# Mutational analysis of a minibinder against a Lactococcus nitroreductase domain-containing protein

Target (nitroreductase domain-containing protein): MGDLSLILKAGLAAPSGKNLQECNLVVLIEERSISKTIQTIEKAKNIERYTGFYRAPVLVLVCAPREAVYGTQDSACIIENILIAATSLKLGGTWNNQLTTISDNKDVINLLSNFGITSNYKVYGTILLGYPLFNESKEKQIDAKNRISYIT

Starting binder: QKLSRAEKFKGKVYIIDDDDEEEEISFKEVLELMKDSKILRLNIWNDSEGGNYRLTINAVNEDGEEKEYKFKFDSEEDYNDFIEAFLDAIFDQ

Structure prediction before any mutation:
């Protein structure tokens, strides 16, 4: 099935500022790469077991230069497009920020270097993709009512 | 079956060696390179400054050795079509 390909295309089609032409998606497909990521988080945070990936079979790391002027905004557009595309294909998707919050940690930088991401890049977000885990991702609460203002 | 998959990609793709030398390669040859390997991850770059569409695929062979395959494309269309065809090949049967 081409579902993952369509989801990735949706991410790459996201609008961006001129400075985010260097966006990089690292798609972790195999359990070994995901386990190394978990172990790195556990070491960096000094915890025994990180469960925040919910055993998702695929992770998508959204990377961009640390100094990108619109890195956060452009990455958010990429991630949201991926999440919408995943939902439209009946796949669950979850935005995880763990690697983002510890992106300056030396072990995380080294992990990303082993994934081909140089130290002048960082992870702006991680998407967890998979059917079994995504039945639980619908727990996100709806924001307050639409905040729409009309200027007439 | 395998011939059908080999025909899914109609564009041009180049494999890049350690000396940065490019060589055109068929999609069938790409699949043969990794047929006995487990795909670990893909690196997808969107490099608008150079117009370079690059893809890196990391795989582990039956001996447990990790190999890195670097590909380049002339166009965004070929890039997107290759990624779709490749992911279909490794996930759908």
């Amino acid at each position: 099935m081409g579902d993952l390909s369509l989801i990735l295309k949706a991410g790459l089609a996201a609008p961006s500022g001129k400075n985010l032409q260097e966006c990089n998606l690292v798609v972790l497909i195999e359990e070994r790469s995901i386990s190394k990521t978990i172990q790195t988080i556990e070491k960096a945070k000094n915890i025994e077991r990180y469960t925040g990936f919910y055993r998702a079979p695929v992770l998508v790391l959204v990377c961009a230069p640390r100094e990108a002027v619109y890195g956060t905004q452009d990455s958010a557009c990429i991630i949201e497009n991926i999440l919408i595309a995943a939902t439209s294909l009946k796949l669950g998707g979850t935005w995880n920020n763990q690697l983002t919050t510890i992106s300056d940690n030396k072990d995380v930088i080294n992990l990303l270097s082993n994934f081909g991401i140089t130290s002048n890049y960082k992870v702006y977000g991680t998407i967890l993709l998979g059917y079994p885990l995504f039945n639980e991702s619908k727990e996100k609460q709806i924001d307050a009512k639409n905040r729409i203002s009309y200027i007439t | 079956q395998k011939l059908s998959r080999a025909e899914k990609f109609k564009g041009k793709v180049y494999i890049i060696d350690d000396d940065d030398e490019e060589e055109e390669i068929s999609f069938k040859e790409v699949l043969e390179l990794m047929k006995d390997s487990k795909i670990l991850r893909l690196n997808i770059w969107n490099d608008s400054e150079g117009g370079n569409y690059r893809l890196t695929i990391n795989a582990v062979n039956e001996d447990g050795e990790e190999k890195e395959y670097k590909f380049k494309f002339d166009s965004e269309e070929d890039y997107n079509d290759f990624i779709e065809a490749f992911l279909d090949a490794i996930f759908d049967q």

The site centres on a target β-strand running from Glu22 to Leu28. Beside it lie an N-terminal helix bearing Leu4, Ser5, Lys9 and Leu12, a stretch from Ile29 to Lys36, and a patch around Phe115. The starting binder pairs its third strand with the target strand through backbone hydrogen bonds and rests its second helix against the N-terminal helix.

All structures and effects described here are computed, not measured. Each round mutates the baseline, the best design up to that point.

## 1. L42V and W45Q

L42V with W45Q is predicted to impair binding, and the starting design remains the baseline. Binder Leu42 shares backbone hydrogen bonds with target Val27 and touches Ile29, while binder Trp45 lies against target Asn24. With both side chains smaller, no reliable complex is modelled. Lost packing along the paired strand is a plausible cause, but the two effects cannot be separated.

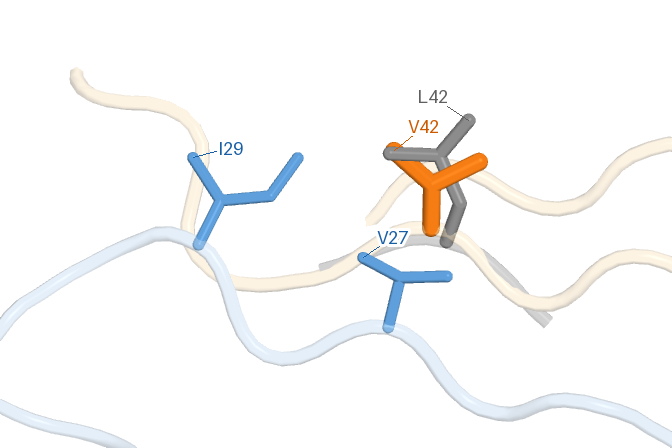
L42V near target Val27 and Ile29, with the old side chain in gray, the new one in orange and target residues in blue. Dashes in these pictures mark polar contacts in a single prediction; a bond that most other predictions lack is treated as absent in the text.

## 2. L42A

L42A is expected to reduce affinity and is dropped. Alanine retains the backbone groups that pair with target Val27 but has little side chain to offer Ile29, and the binder's placement becomes uncertain. This suggests that leucine's bulk helps support the strand pairing.

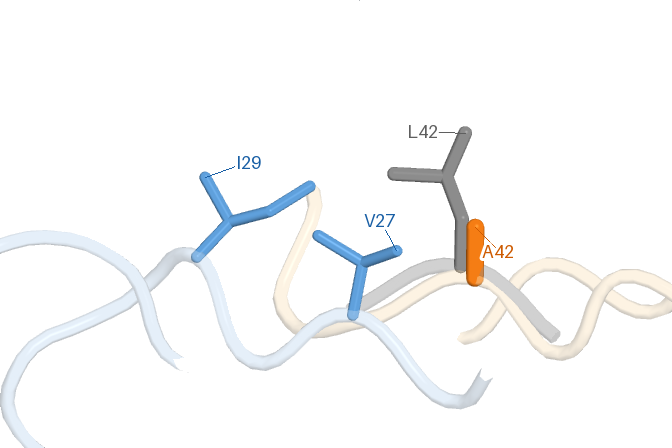
L42A beside target Val27 and Ile29.

## 3. K12P and V60A

Together, K12P and V60A are predicted to improve binding, giving a new baseline. Binder position 12 sits in a loop without lasting target contact, and position 60, on the fourth strand, only grazes target Arg32 as either valine or alanine. The contacts do not explain the gain.

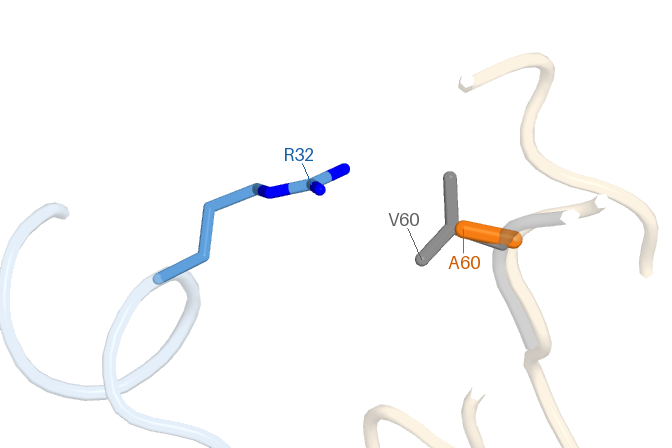
V60A near target Arg32.

## 4. A60D, E66D, Y79F and E84Y

The combination of A60D, E66D, Y79F and E84Y is predicted to impair binding severely and is discarded. In the baseline, binder Ala60 and Glu66 only brush target Arg32 and Lys36, respectively. On the second helix, Tyr79 makes no persistent contact and Glu84 meets target Ser5. The variant has no dependable docking arrangement, so no single mutation can be blamed.

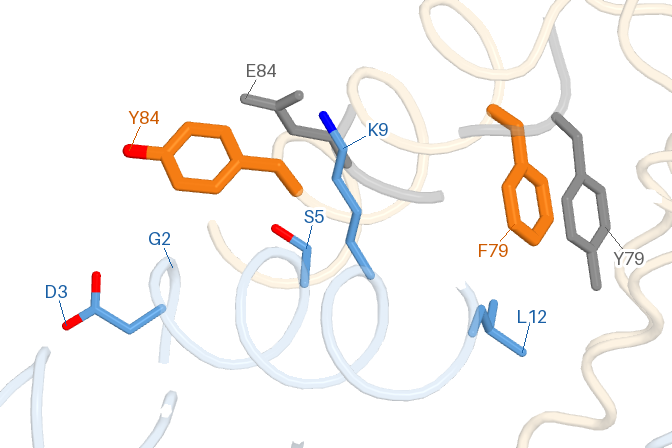
E84Y and Y79F with target Gly2, Asp3, Ser5, Lys9 and Leu12.

## 5. N43V, N80L and E84D

N43V, N80L and E84D are jointly expected to enhance affinity, and all are carried forward. On the binder's paired strand, Val43 trades a hydrogen bond to the target Phe115 backbone for nonpolar contact with Val26. On the helix, Leu80 reaches target Lys9, which Asn80 does not steadily touch in the baseline. The shorter Asp84 hydrogen-bonds to target Ser5 and forms a salt bridge with Lys9. Binder Ile39 also gains contact with target Ile29. Both packing and polar pairing may contribute.

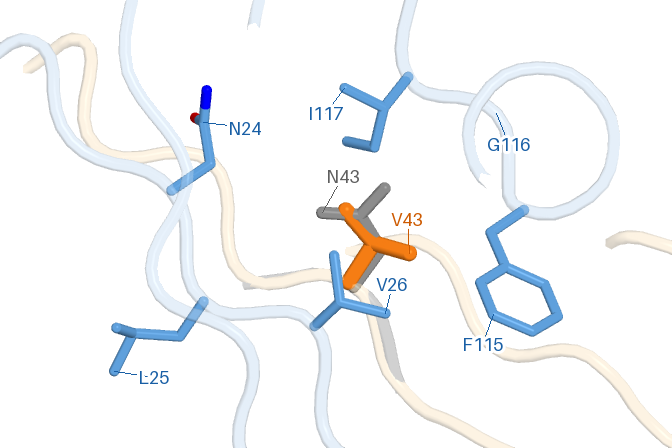
N43V among target Asn24, Leu25, Val26, Phe115, Gly116 and Ile117.

## 6. I39K

I39K is expected to reduce affinity sharply and is not kept. Binder Ile39, near the start of the paired strand, makes hydrophobic contact with target Ile29. With lysine there, no convincing complex emerges, probably because a flexible, charged side chain cannot reproduce isoleucine's fit.

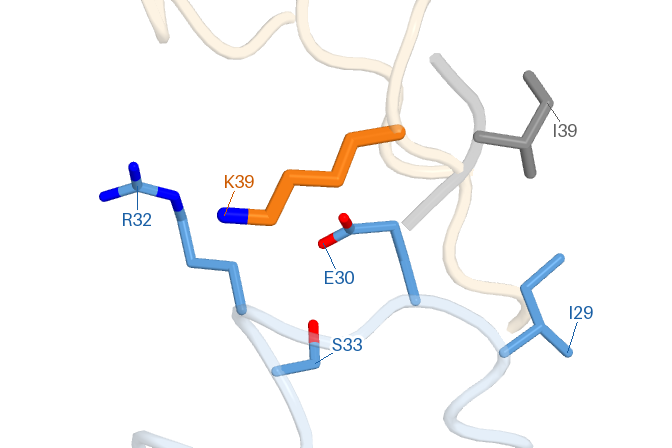
I39K laid onto the earlier design's pose, with target Ile29, Glu30, Arg32 and Ser33.

## 7. K8R, L40K, R41F and W45P

K8R, L40K, R41F and W45P together are predicted to impair binding, leaving the baseline unchanged. Binder position 8 stays clear of the target, and Lys40 preserves the backbone bonds to target Ile29 and Glu30. Phe41 still touches target Leu28 and Phe115, shedding arginine's hydrogen bond to Ser33 and its proximity to the like-charged Lys36.

Binder Pro45 only skims target Cys23 and Asn24, whereas tryptophan lies against Asn24 and Ile117. Proline also suits β-strands poorly, making it a reasonable but unproven suspect. Elsewhere, binder Asn46 gains contacts and Ile39 loses its contact with target Ile29.

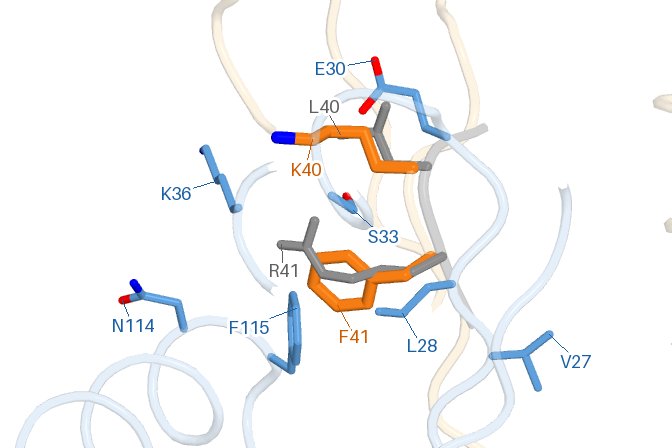
R41F and L40K with target Val27, Leu28, Glu30, Ser33, Lys36, Asn114 and Phe115.

## 8. R41Y

R41Y is predicted to improve binding and enters the baseline. Binder Tyr41 keeps the contacts with target Leu28 and Phe115 and exchanges a hydrogen bond to Ser33 for one to the Asn114 backbone. It also removes a positive charge near target Lys36. A neutral ring with a hydroxyl tip appears to suit this nonpolar patch with a polar rim.

Binder Leu40 and Asn46 gain hydrogen bonds to target Ser33 and Asn24, respectively, while binder Asp88 loses one to target Gly2.

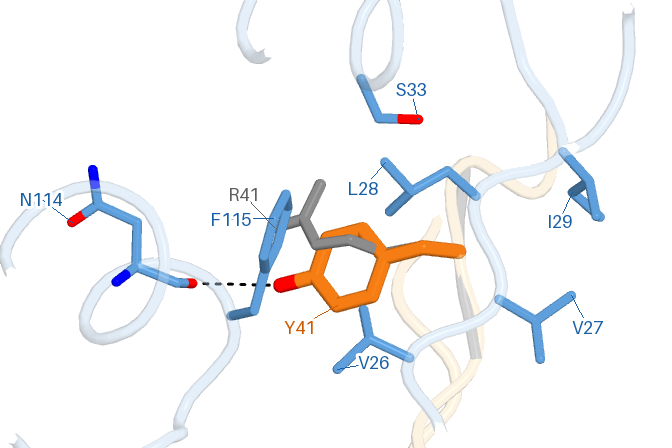
R41Y surrounded by target Val26, Val27, Leu28, Ile29, Ser33, Asn114 and Phe115.

## 9. L42I and I44V

Pairing L42I with I44V is expected to reduce affinity, so neither is retained. Both binder residues keep their backbone bonds, to target Val27 and Leu25. Ile42 still meets target Ile29, and Val44 touches Leu25 as well as Leu12. The one loss is the contact between binder Ile39 and target Ile29, which hints at a small packing shift but does not fully explain the result.

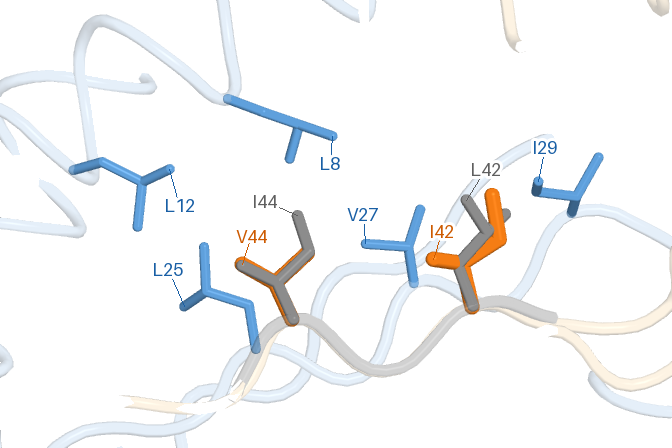
I44V and L42I facing target Leu8, Leu12, Leu25, Val27 and Ile29.

## 10. L40E, N46L, L80Y and L87M

L40E, N46L, L80Y and L87M are collectively predicted to impair binding and are set aside. Several changes look favorable: binder Glu40 forms a salt bridge with target Arg32, Tyr80 extends to target Leu12, and Trp45 reaches target Tyr121. However, binder Leu46 gives up hydrogen bonds to target Asn24 while touching Leu12 and pairing with the Cys23 backbone. Binder Met87 swaps target Ser5 for Met1, and the Ile39 contact disappears. Which change outweighs the gains is unresolved.

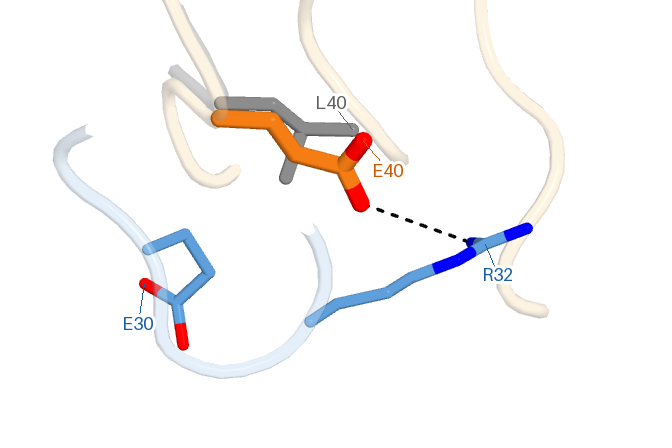
L40E next to target Glu30 and Arg32.

## 11. W45Q

On its own, W45Q is expected to reduce affinity, and the baseline keeps tryptophan. The binder's indole ring spans target Asn24, Gly116 and Ile117, whereas glutamine touches only Asn24. Neighboring binder Asn46 also shifts from target Glu22 and Asn24 toward Leu12 and Cys23. A broad aromatic surface seems useful here, consistent with the earlier variants lacking Trp45.

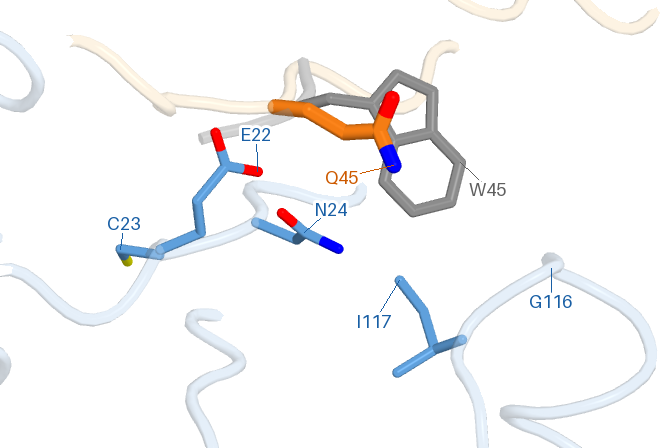
W45Q with target Glu22, Cys23, Asn24, Gly116 and Ile117.

## 12. I39Q, L40I, E66D and D84L

Combining I39Q, L40I, E66D and D84L is predicted to impair binding greatly, and the baseline stands. No trustworthy complex is modelled. The mutations alter the binder side chains meeting target Ile29 and Glu30, shorten the acid paired with Arg32, and remove the carboxylate that engages Ser5 and Lys9. Any could matter, although round 6 makes I39Q a likely contributor.

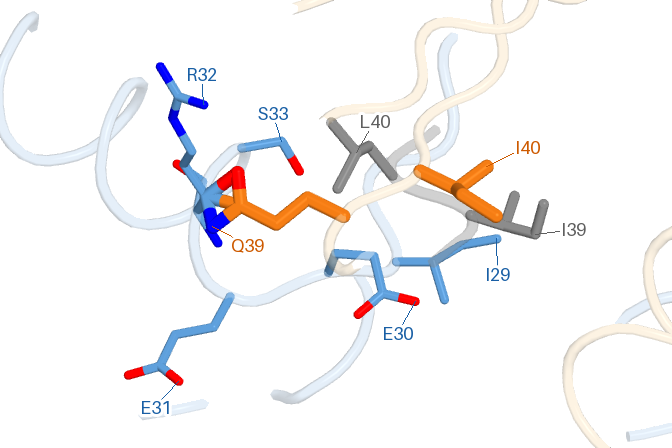
L40I and I39Q near target Ile29, Glu30, Glu31, Arg32 and Ser33.

## 13. I39L

I39L is expected to reduce affinity substantially and is rejected. Binder Leu39 still touches target Ile29, yet Asn46, at the far end of the strand, loses contacts with target Glu22 and Asn24. Hydrophobicity alone is apparently insufficient. Isoleucine's β-branched shape may help position the whole strand, although the local contacts do not account for so large an effect.

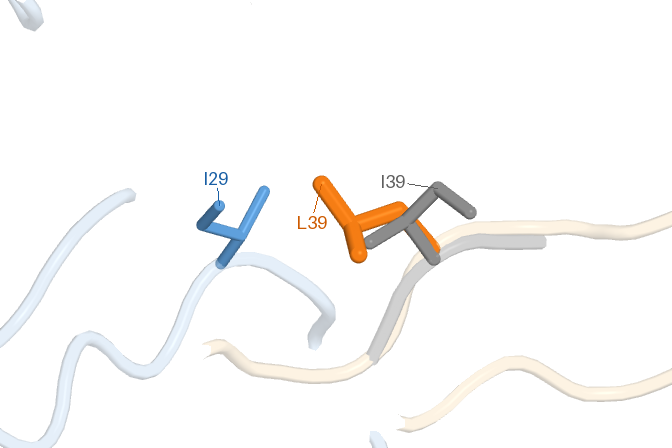
I39L against target Ile29.

## 14. I39T, N46F and L87R

I39T, N46F and L87R together are predicted to impair binding markedly, and none is adopted. The binder cannot be placed with confidence. Thr39 brings a hydroxyl to the nonpolar contact with target Ile29, Phe46 lacks the amide that bonds to target Asn24, and Arg87 puts a charge where leucine meets target Leu4. Their individual costs are unknown.

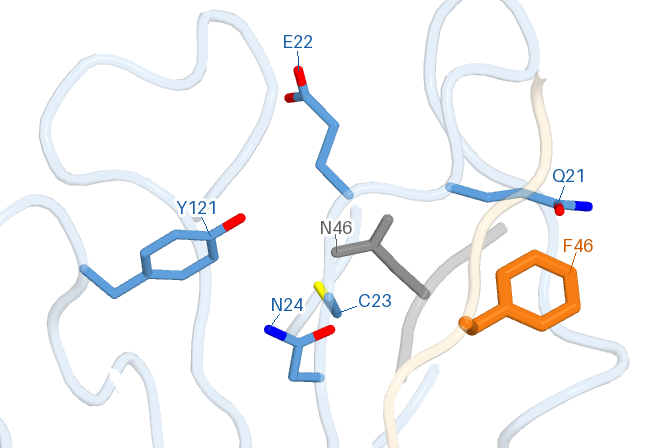
N46F laid onto the earlier design's pose, with target Gln21, Glu22, Cys23, Asn24 and Tyr121.

## 15. N46H, S48F, E68Q and L80W

The set of N46H, S48F, E68Q and L80W is expected to enhance affinity and becomes the baseline. In the binder loop after the paired strand, Ser48 has only glancing contact with target Leu20 and Gln21. Phe48 nestles among target Leu12, Gly17, Lys18 and residues 20–23, and its backbone bonds to Gln21.

Binder His46 leaves target Asn24 to touch Leu12 and pair with the Cys23 backbone. Binder Gln68 adds a hydrogen bond to the target Asn114 backbone, and Trp80 covers target Leu8, Lys9 and Leu12. Binder Leu42 and Ile44 lose side-chain contacts, and Asp84 loses its salt bridge. Aromatic burial around target Leu12 plausibly compensates, though no mutation is tested alone.

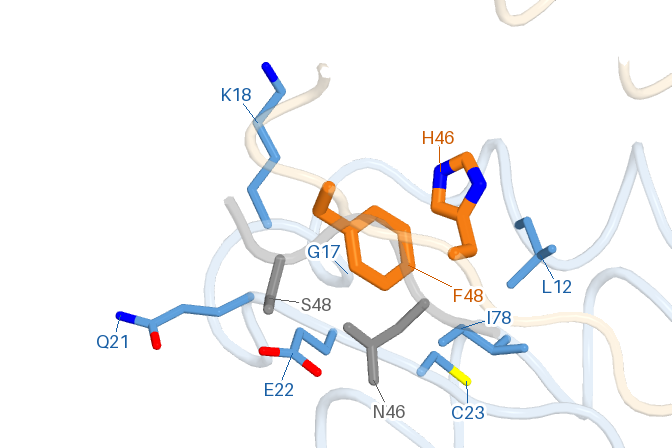
S48F and N46H, with the old binder laid onto the new pose, near target Leu12, Gly17, Lys18, Gln21, Glu22, Cys23 and Ile78.

## 16. I39V, D47I, I90M and F91Q

I39V, D47I, I90M and F91Q are jointly predicted to impair binding strongly and are not carried forward. Binder Val39 still touches target Ile29, but Gln91 loses phenylalanine's contact with that residue while bonding to the Met1 backbone. Binder positions 47 and 90 lose marginal contacts. Although binder Leu42, Ile44 and His46 gain contacts, Phe48 withdraws from target Leu12, Gly17 and Lys18. Thinner packing at both ends of the interface may explain the decline.

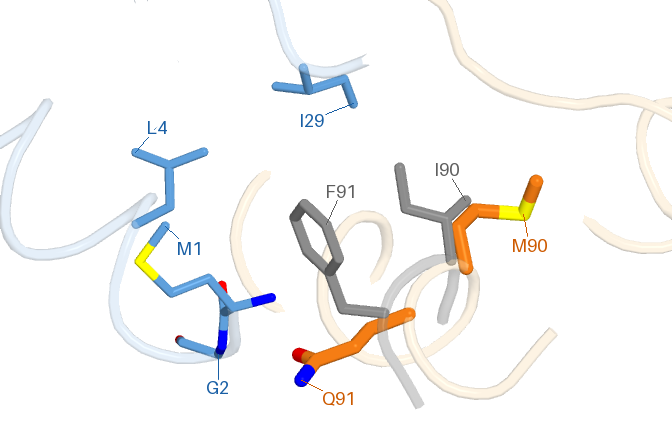
F91Q and I90M with target Met1, Gly2, Leu4 and Ile29.

## Final design

The best design comes from round 15. It carries K12P, R41Y, N43V, N46H, S48F, V60A, E68Q, N80W and E84D, has a confidently modelled interface, and is predicted to bind far better than the starting design.

Final binder: QKLSRAEKFKGPVYIIDDDDEEEEISFKEVLELMKDSKILYLVIWHDFEGGNYRLTINAANEDGEEKQYKFKFDSEEDYWDFIDAFLDAIFDQ

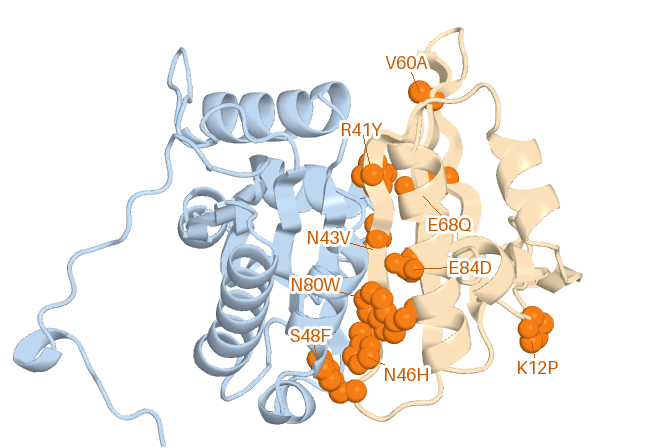
The whole final complex, with the target in pale blue, the binder in pale orange and side chains that differ from the start as orange spheres.

## What the target wants

The predictions favor a binder strand that pairs with the target backbone from Gln21 to Glu30, through binder positions 40, 42, 44, 46 and 48. Single mutations support isoleucine at 39 against target Ile29, tyrosine at 41 against Leu28 and Phe115, leucine at 42, and tryptophan at 45 over Asn24.

Grouped mutations give less certain support to binder Val43 against target Val26, His46, Phe48 and Trp80 around target Leu12, Asp84 at target Ser5, and Gln68 at target Asn114. Binder Leu87 and Phe91 supply nonpolar cover for the target's N-terminus and Ile29.

The predictions argue most strongly against replacing Ile39: every variant that does so fares much worse, even with leucine as the only change. They also disfavor shrinking Leu42 or Trp45 and keeping a positive charge at binder position 41, near target Lys36.